# Antibody variants against a bacterial type IV restriction endonuclease Mrr domain-containing protein

The binder covers a surface of this Mrr domain-containing protein that combines helices, strands and loops, with acidic and basic side chains lying beside nonpolar patches. The binder is an antibody Fv made of a heavy chain (HC) and a light chain (LC). All structures and binding effects are predicted by computation, and none was measured experimentally.

Target sequence: MSKHESWRTRQYWKEVGGLLIEEFYAVRRSDKNNTAGRHIDGVIVLGEKEQIAKSSVYDLQGKDIIVIQTKASRLGMYLMGQAFFSRELMKRFKPNSIRVVAICKQSDVEMEKLCAEHNIQVVVIPDK

Starting Fv: VH: QITLKESGPTLVKPTQTLTLTCTFSGFDGKPDRIPMSWIRQPPGKALEWLASILNERLKHYNPSLKSRLTVTKDTSKNQVVLTMTNMDPVDTATYYCARLQKQAFAYWGQGTLVTVSS VL: DIQMTQSPSSLSTSVGDRVTITCRASQDIGYNLAWYQQKPGKAPKLLIYDADTLQSGVASRFSGSGSGTDFTFTISSLQPEDVATYFCQQNSADIATFGQGTKLEIK

Predicted structure:
């Protein structure tokens, strides 16, 4: 996650609170099982004290979480696909609830319609 | 300087639809990044959260009232609008708008009393 | 729905006394608990969030503690201006619920 993406993720987190895990390690790499490692740009764990952790594995069972994917660009299908499938990957941790947030620099009317159809919440954070 | 102000009717009749507007200003950040909420308090009773909104794609409703509630935000006017259908005398309460921050209601408007009676 | 049970429902004590109010959640909410002060005819004022974090501009005699299901709010030395009703609040799964309140009076 670039510094332009990281600061946007943290800007949203400052409004929400809780534990922010940056680059959450959602899928462990396994060459034997032909599986690439997968990191999520951000996971907020609500009900935890405010802090930032990086590349942590955390017990999310029963927690309310926010799954975040961030791009320093206009809302597009790449960001939307990452957001959509990140929700699916996070279900394995059996959280109590999952909110999925796509953070972008600029929105797009047609892409927001698709996000609504798939329950992907859009947050726009323009450049500084 | 942070301000929140509720406006709308103070008296409605049973079965009518209530529409309340909250005008907010002075927050550090763009209007579409400021989560806002509606909370009510019947006279002498506990607070009851009604709805929260960040934008049209990120909003939540009290499940027991969801069928009666709509919340919208107009970022060009710095306004959040609550609509509540089929009002009843038990809905008589002071209605507050508030800023949601870090899972708590950090700032509140002064509130507006809405009386529901014939 | 998560129910918040406050205790006591009312409390009468003297200026300078230590005041303790408790709040119990019907299920584990971690640290996601806030405390509010409300004076008659006024909007609530946020005192504490994250169970124990003091809101900016709030006097240091107010404090909170606890996690999980059991939470405590304390006024270390009661002042005359602290006469109010106090509420706890949680926000699990984006659904907020409030305690019924504790009315605090001075003898």
């Amino acid at each position: 996650m670039s510094k332009h993406e990281s600061w946007r993720t943290r800007q949203y987190w400052k409004e929400v609170g809780g534990l922010l895990i940056e680059e959450f390690y959602a899928v462990r790499r396994s060459d034997k099982n032909n599986t690439a490692g997968r990191h999520i740009d951000g996971v907020i764990v609500l009900g935890e004290k405010e802090q930032i952790a990086k590349s942590s594995v955390y017990d999310l069972q029963g927690k309310d979480i926010i799954v975040i994917q961030t791009k320093a660009s206009r809302l597009g299908m790449y960001l939307m696909g990452q957001a959509f499938f990140s929700r699916e990957l996070m279900k394995r941790f059996k959280p109590n609830s999952i909110r999925v947030v796509a953070i972008c620099k600029q929105s797009d009317v047609e892409m927001e319609k698709l996000c609504a159809e798939h329950n992907i919440q859009v947050v726009v954070i323009p450049d500084k | 300087q942070i301000t929140l102000k509720e406006s709308g009717p103070t008296l409605v009749k049973p079965t009518q639809t209530l529409t309340l507007t909250c005008t907010f200003s002075g927050f550090d950040g763009k209007p579409d990044r400021i989560p806002m909420s509606w909370i009510r308090q019947p006279p002498g009773k506990a607070l009851e959260w009604l709805a929260s909104i960040l934008n049209e794609r990120l909003k939540h409703y009290n499940p027991s009232l969801k069928s009666r509630l709509t919340v919208t935000k107009d970022t060009s006017k710095n306004q959040v609008v609550l609509t509540m259908t089929n009002m009843d005398p038990v809905d008589t309460a002071t209605y507050y708008c508030a800023r949601l921050q870090k899972q708590a209601f950090a700032y509140w408007g002064q509130g507006t009393l809405v009386t529901v009676s014939s | 729905d998560i129910q918040m049970t406050q205790s006591p429902s009312s409390l009468s004590t003297s200026v300078g006394d230590r005041v303790t109010i408790t709040c119990r959640a019907s299920q584990d909410i971690g640290y996601n608990l806030a405390w509010y002060q409300q004076k008659p005819g006024k909007a609530p004022k946020l005192l504490i969030y994250d169970a124990d974090t003091l809101q900016s501009g709030v006097a240091s005699r107010f404090s909170g503690s606890g996690s999980g299901t059991d939470f405590t709010f304390t006024i270390s030395s009661l002042q005359p201006e602290d006469v109010a009703t106090y509420f706890c609040q949680q926000n699990s799964a984006d659904i907020a619920t409030f305690g019924q309140g504790t009315k605090l009076e001075i003898k």

Numbering runs sequentially along each chain and follows no antibody scheme. Each variant is built on and compared with the parent, the best design up to that point.

## LC S92R

LC S92R, in CDR-L3, gives a large predicted gain and becomes the parent. The serine's hydrogen bond to target D64 is replaced by a salt bridge, and pairing that carboxylate with a positive charge probably explains the gain. Elsewhere, LC D50 gains a hydrogen bond to the backbone of target E50, while the LC A93 backbone loses one to target D64.

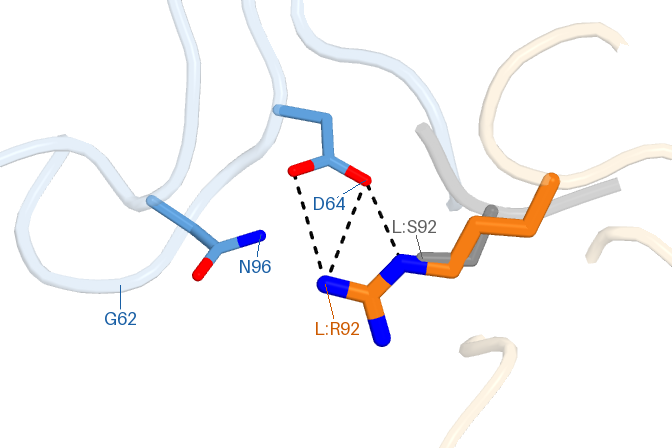
LC S92R near target G62, D64 and N96, with the old side chain gray, the new one orange and target residues blue. In every panel, a dashed line is a polar contact in that particular model; the text goes by what most predictions agree on, which may be fewer bonds.

## HC R57F/LC R92G

This pair of swaps comes out far behind in the prediction and is dropped. In the parent, HC R57 in CDR-H2 rests against target A116, and LC R92 pairs with target D64. The variant cannot be placed reliably on the target, so its contacts are unknown. Glycine cannot keep the salt bridge, a plausible cause, although the phenylalanine may also contribute.

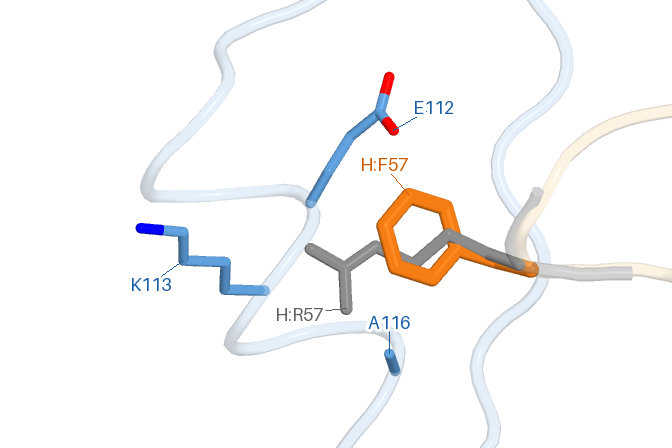
HC R57F laid onto the parent's pose, beside target E112, K113 and A116.

## HC R99H

Predicted binding is greatly reduced by HC R99H in CDR-H3, so the parent stays. The arginine forms a salt bridge with E15 on a target helix. Histidine is shorter and mostly uncharged at neutral pH, so it probably cannot sustain that pairing, though the variant yields no dependable complex to inspect.

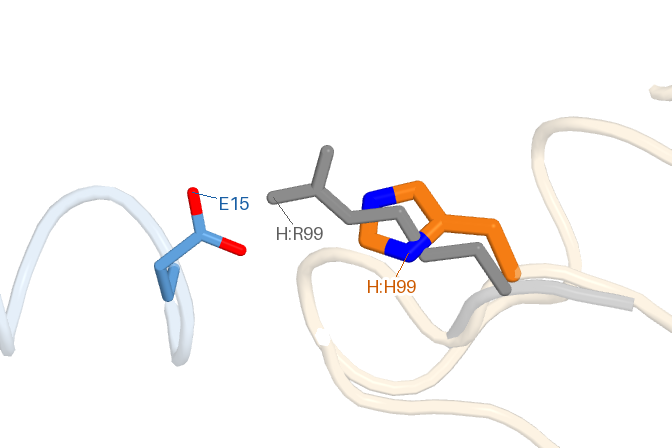
HC R99H superimposed on the parent's pose, with target E15.

## LC Y31R

LC Y31R, in CDR-L1, brings a predicted loss and is not kept. Both residues make a backbone-to-backbone hydrogen bond with target G47, but packing shifts from target G47 and K49 to E48 and K49. LC D52 loses its salt bridge to target K49, while an unfavorable approach between LC D50 and target E50 also disappears. An aromatic ring may suit the neighboring lysine better than another positive charge does.

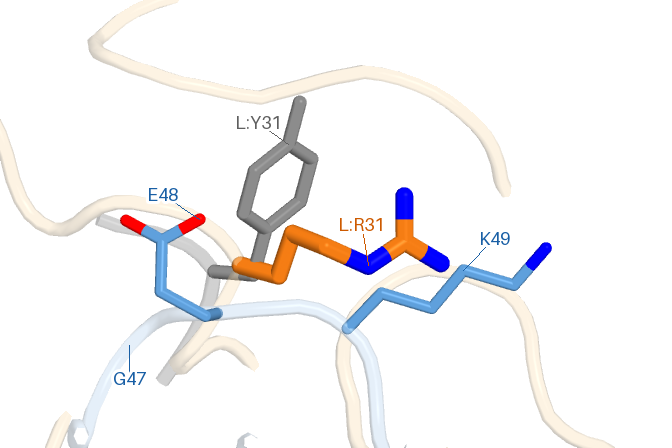
LC Y31R beside target G47, E48 and K49.

## HC L58F/R99L

A large predicted loss follows HC L58F/R99L, and the parent is retained. HC L58 in CDR-H2 ordinarily lies against target Q121, but the variant's binding geometry is uncertain. Leucine at HC 99 removes the charge that pairs with target E15. The histidine result makes this the likelier cause, although the effect of HC L58F is not isolated.

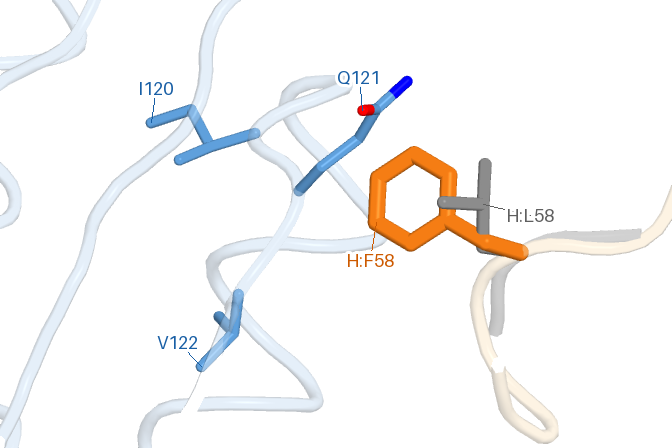
HC L58F laid onto the parent's pose, near target I120, Q121 and V122.

## HC R33S

With HC R33S in CDR-H1, predicted binding is essentially unchanged, and the swap is not adopted. Arginine lies against target I125, whereas serine only grazes target E15. The long, charged side chain appears to offer little net benefit here.

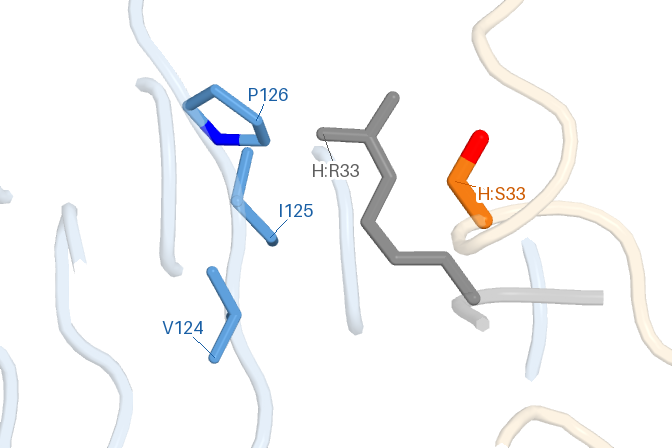
HC R33S near target V124, I125 and P126.

## HC L54V

HC L54V, in CDR-H2, comes out behind in the prediction, so leucine stays. A marginal contact with target V123 gives way to an equally marginal one with target Q121. HC R33 and LC R92 gain hydrogen bonds to the backbones of target V124 and G62, respectively. These contacts do not explain the loss.

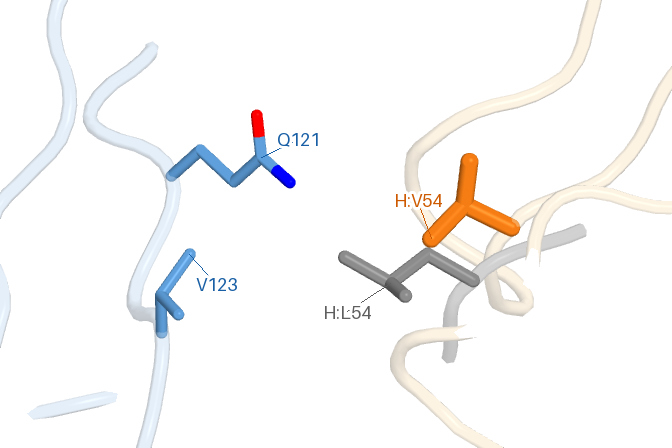
HC L54V with target Q121 and V123.

## HC R33L

Predicted binding is improved by HC R33L, which is carried forward. Like arginine, leucine sits against target I125, but it offers this nonpolar residue a wholly nonpolar partner. That would also fit the neutral serine result, in which the charge is removed but the packing goes with it. The close approach of LC D50 to the like-charged target E50 is also relieved.

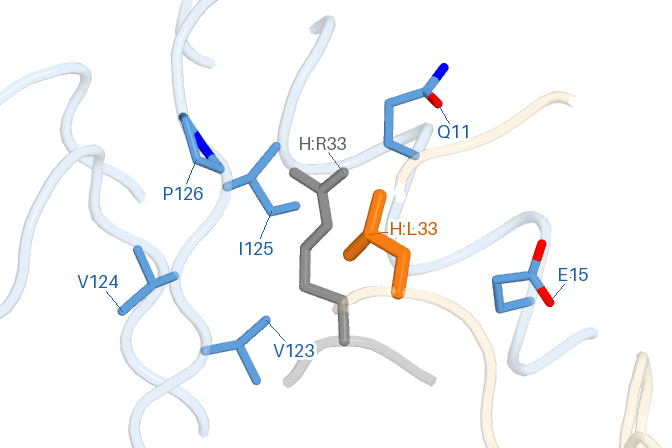
HC R33L among target Q11, E15, V123, V124, I125 and P126.

## HC I34H/K102V and LC Y31N/R92T

Together, these swaps fall far behind in the prediction, and none is kept. In the parent, HC K102 in CDR-H3 hydrogen-bonds to the backbone of target K14 and E15 and forms a salt bridge with target E50. LC R92 pairs with target D64, LC Y31 leans on target K49, and HC I34 in CDR-H1 only brushes target E15. No trustworthy arrangement emerges for the variant. Removing both positive charges is probably costly, but the loss cannot be assigned to one swap.

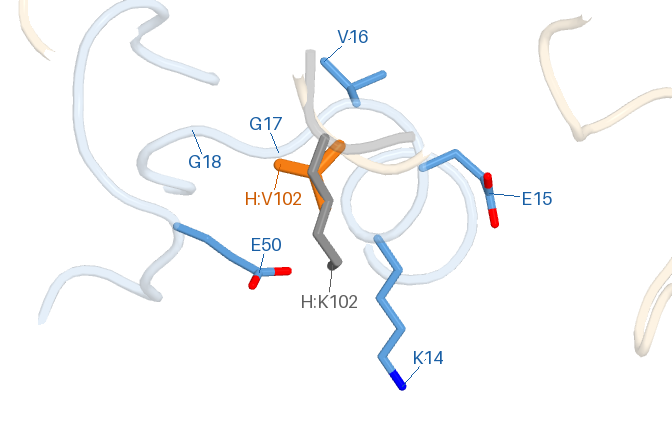
HC K102V superimposed on the parent's pose, with target K14 through G18 and E50.

## LC I29R

LC I29R, in CDR-L1, is about level with the parent in the prediction and is set aside. Isoleucine scarcely reaches target G47, and arginine only skims target G47 and D64, forming no salt bridge. HC L33 gains contact with target Q11. Merely placing a positive charge near an acid seems insufficient.

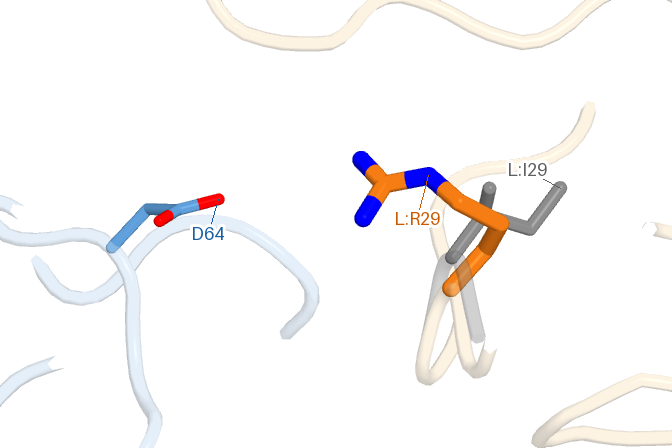
LC I29R with target D64.

## HC R57Y/L58Y

The CDR-H2 pair HC R57Y/L58Y yields a predicted gain and enters the parent. Before the swap, HC R57 is modelled with a salt bridge to target E112 and a hydrogen bond to the backbone of target V122. Tyrosine gives these up and lies along the target helix at E112, K113 and A116. HC Y58 keeps the leucine's contact with target Q121, and HC L33 adds contacts with target Y12 and E15. Broad aromatic packing may outweigh the lost polar bonds, but neither tyrosine can be credited alone.

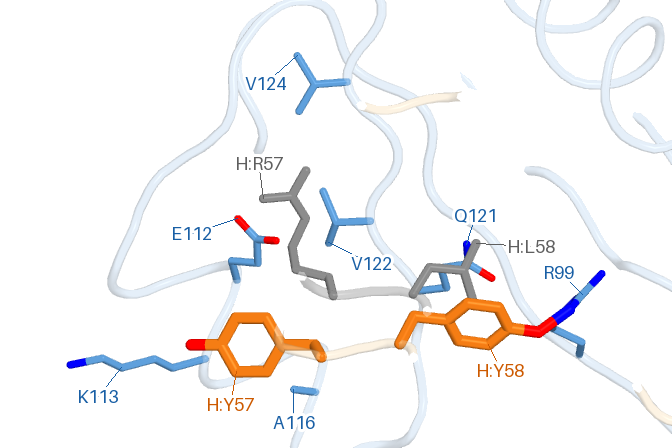
HC R57Y/L58Y with target R99, E112, K113, A116, Q121, V122 and V124.

## HC K30P/Q101I

HC K30P/Q101I leaves predicted binding roughly unchanged, and the parent stands. In CDR-H1, the lysine's hydrogen bond to target Q11 is exchanged for proline packing against target I125 and P126. In CDR-H3, both glutamine and isoleucine make only faint contact with target E15. HC D32 newly engages target V123 and the V124 backbone, and LC Y31 settles against target G47. The swaps may offset each other, or each may matter little.

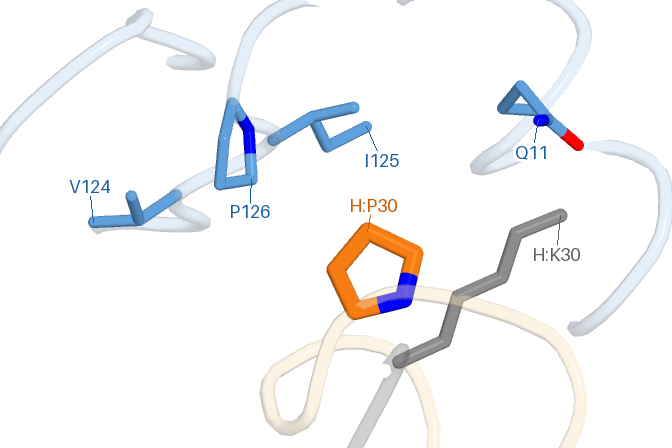
HC K30P near target Q11, V124, I125 and P126.

## HC K30P/P35V/L54P/H60F

This combination comes out ahead in the prediction and becomes the parent. HC P30 again trades the bond to target Q11 for contact with target I125 and P126. In CDR-H2, HC F60 lies against target R99, where histidine had no persistent target contact, and aromatic rings often pair well with arginine. HC 35 makes no lasting contact before or after, and HC 54 stays at the fringe of target Q121.

HC D32 again engages target V123 and the V124 backbone, but also approaches the like-charged target E112. Packing is lost between HC Y57 and target A116, and between HC K102 and target E50. The new phenylalanine contact is a plausible source of the gain, as is altered loop shape, but no swap is isolated.

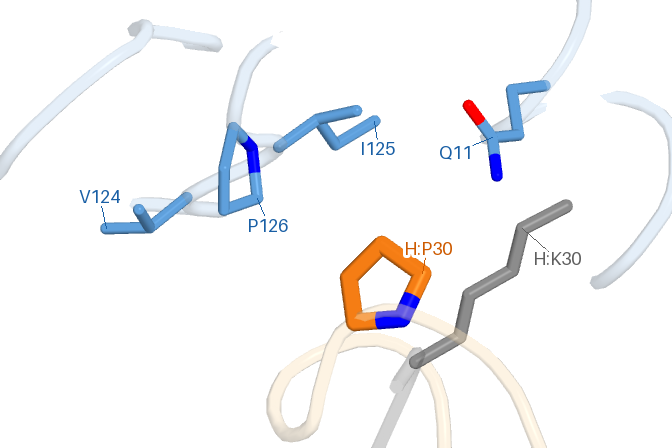
HC K30P in this combination, with target Q11, V124, I125 and P126.

## HC P30W/Y57H and LC R92N/A93T

Predicted binding is sharply reduced by these swaps, which are discarded. HC W30 keeps the proline's contacts and extends to target D127, whereas HC H57 retains target E112 but loses K113. LC N92 only brushes target L46 and D64, giving up the arginine's salt bridge and its hydrogen bond to the target G62 backbone. LC T93 loses the alanine's faint contacts, and HC Y58 loses a hydrogen bond to target N119. The missing salt bridge fits the earlier results at LC 92, though the other swaps may share responsibility.

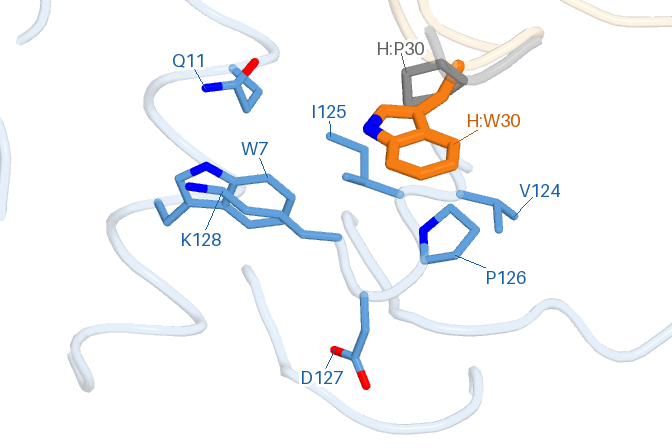
HC P30W with target W7, Q11 and V124 through K128.

## HC Y58E/Q101K

HC Y58E/Q101K produces a predicted loss, leaving the parent in place. HC Y58 spans target R99, N119, I120 and Q121 and hydrogen-bonds to N119, while glutamate retains only the Q121 contact. HC K101 still touches target E15 but loses the glutamine's hydrogen bond and forms no salt bridge. Either the reduced packing or the lost bonds could account for the result.

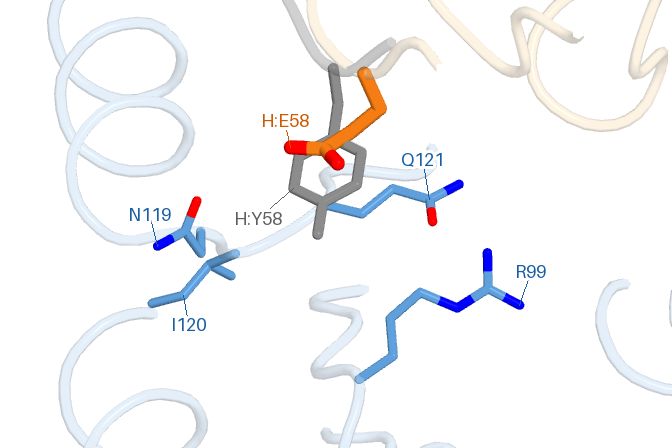
HC Y58E beside target R99, N119, I120 and Q121.

## HC K30P/R33L/P35V/L54P/R57Y/L58Y/H60F and LC S92R

The best design overall carries these swaps. It comes out far ahead of the starting Fv in the prediction, and its interface is modelled with confidence.

Final Fv: VH: QITLKESGPTLVKPTQTLTLTCTFSGFDGPPDLIVMSWIRQPPGKALEWLASIPNEYYKFYNPSLKSRLTVTKDTSKNQVVLTMTNMDPVDTATYYCARLQKQAFAYWGQGTLVTVSS VL: DIQMTQSPSSLSTSVGDRVTITCRASQDIGYNLAWYQQKPGKAPKLLIYDADTLQSGVASRFSGSGSGTDFTFTISSLQPEDVATYFCQQNRADIATFGQGTKLEIK

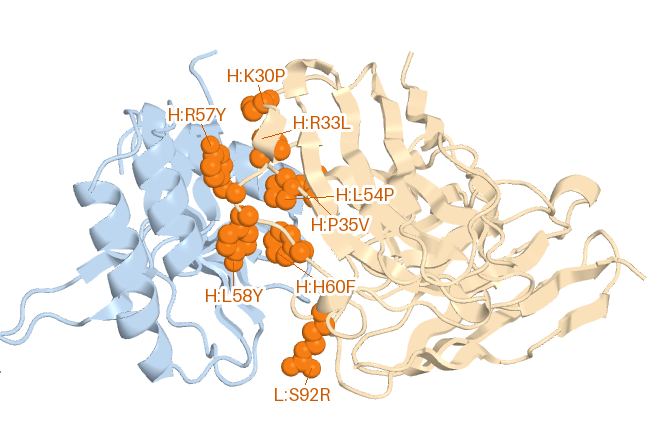
The whole final complex, with the target pale blue, the binder pale orange and side chains that differ from the start as orange spheres.

## What the predictions favor

The predictions most clearly favor arginines at LC 92 and HC 99, paired with target D64 and E15, respectively. Further modelled salt bridges join HC K102 to target E50, LC D50 and D52 to target K49, and LC D94 to target R99, although none of these binder residues is varied alone.

Around these charges, the predictions favor leucine at HC 33 against target I125 and tyrosine at LC 31 against the target G47–K49 loop. Combined swaps support aromatic residues in CDR-H2, with HC Y57 on the target E112–K113 helix surface, HC Y58 across target N119–Q121 and HC F60 on target R99. Proline at HC 30 and glutamine at HC 101 are compatible with this arrangement.

The changes to avoid, according to the predictions, are removing either key arginine, placing arginine at LC 31 and, less certainly, replacing the CDR-H2 tyrosines with smaller polar residues. Added charge brings a predicted gain here only where it forms a salt bridge with the target.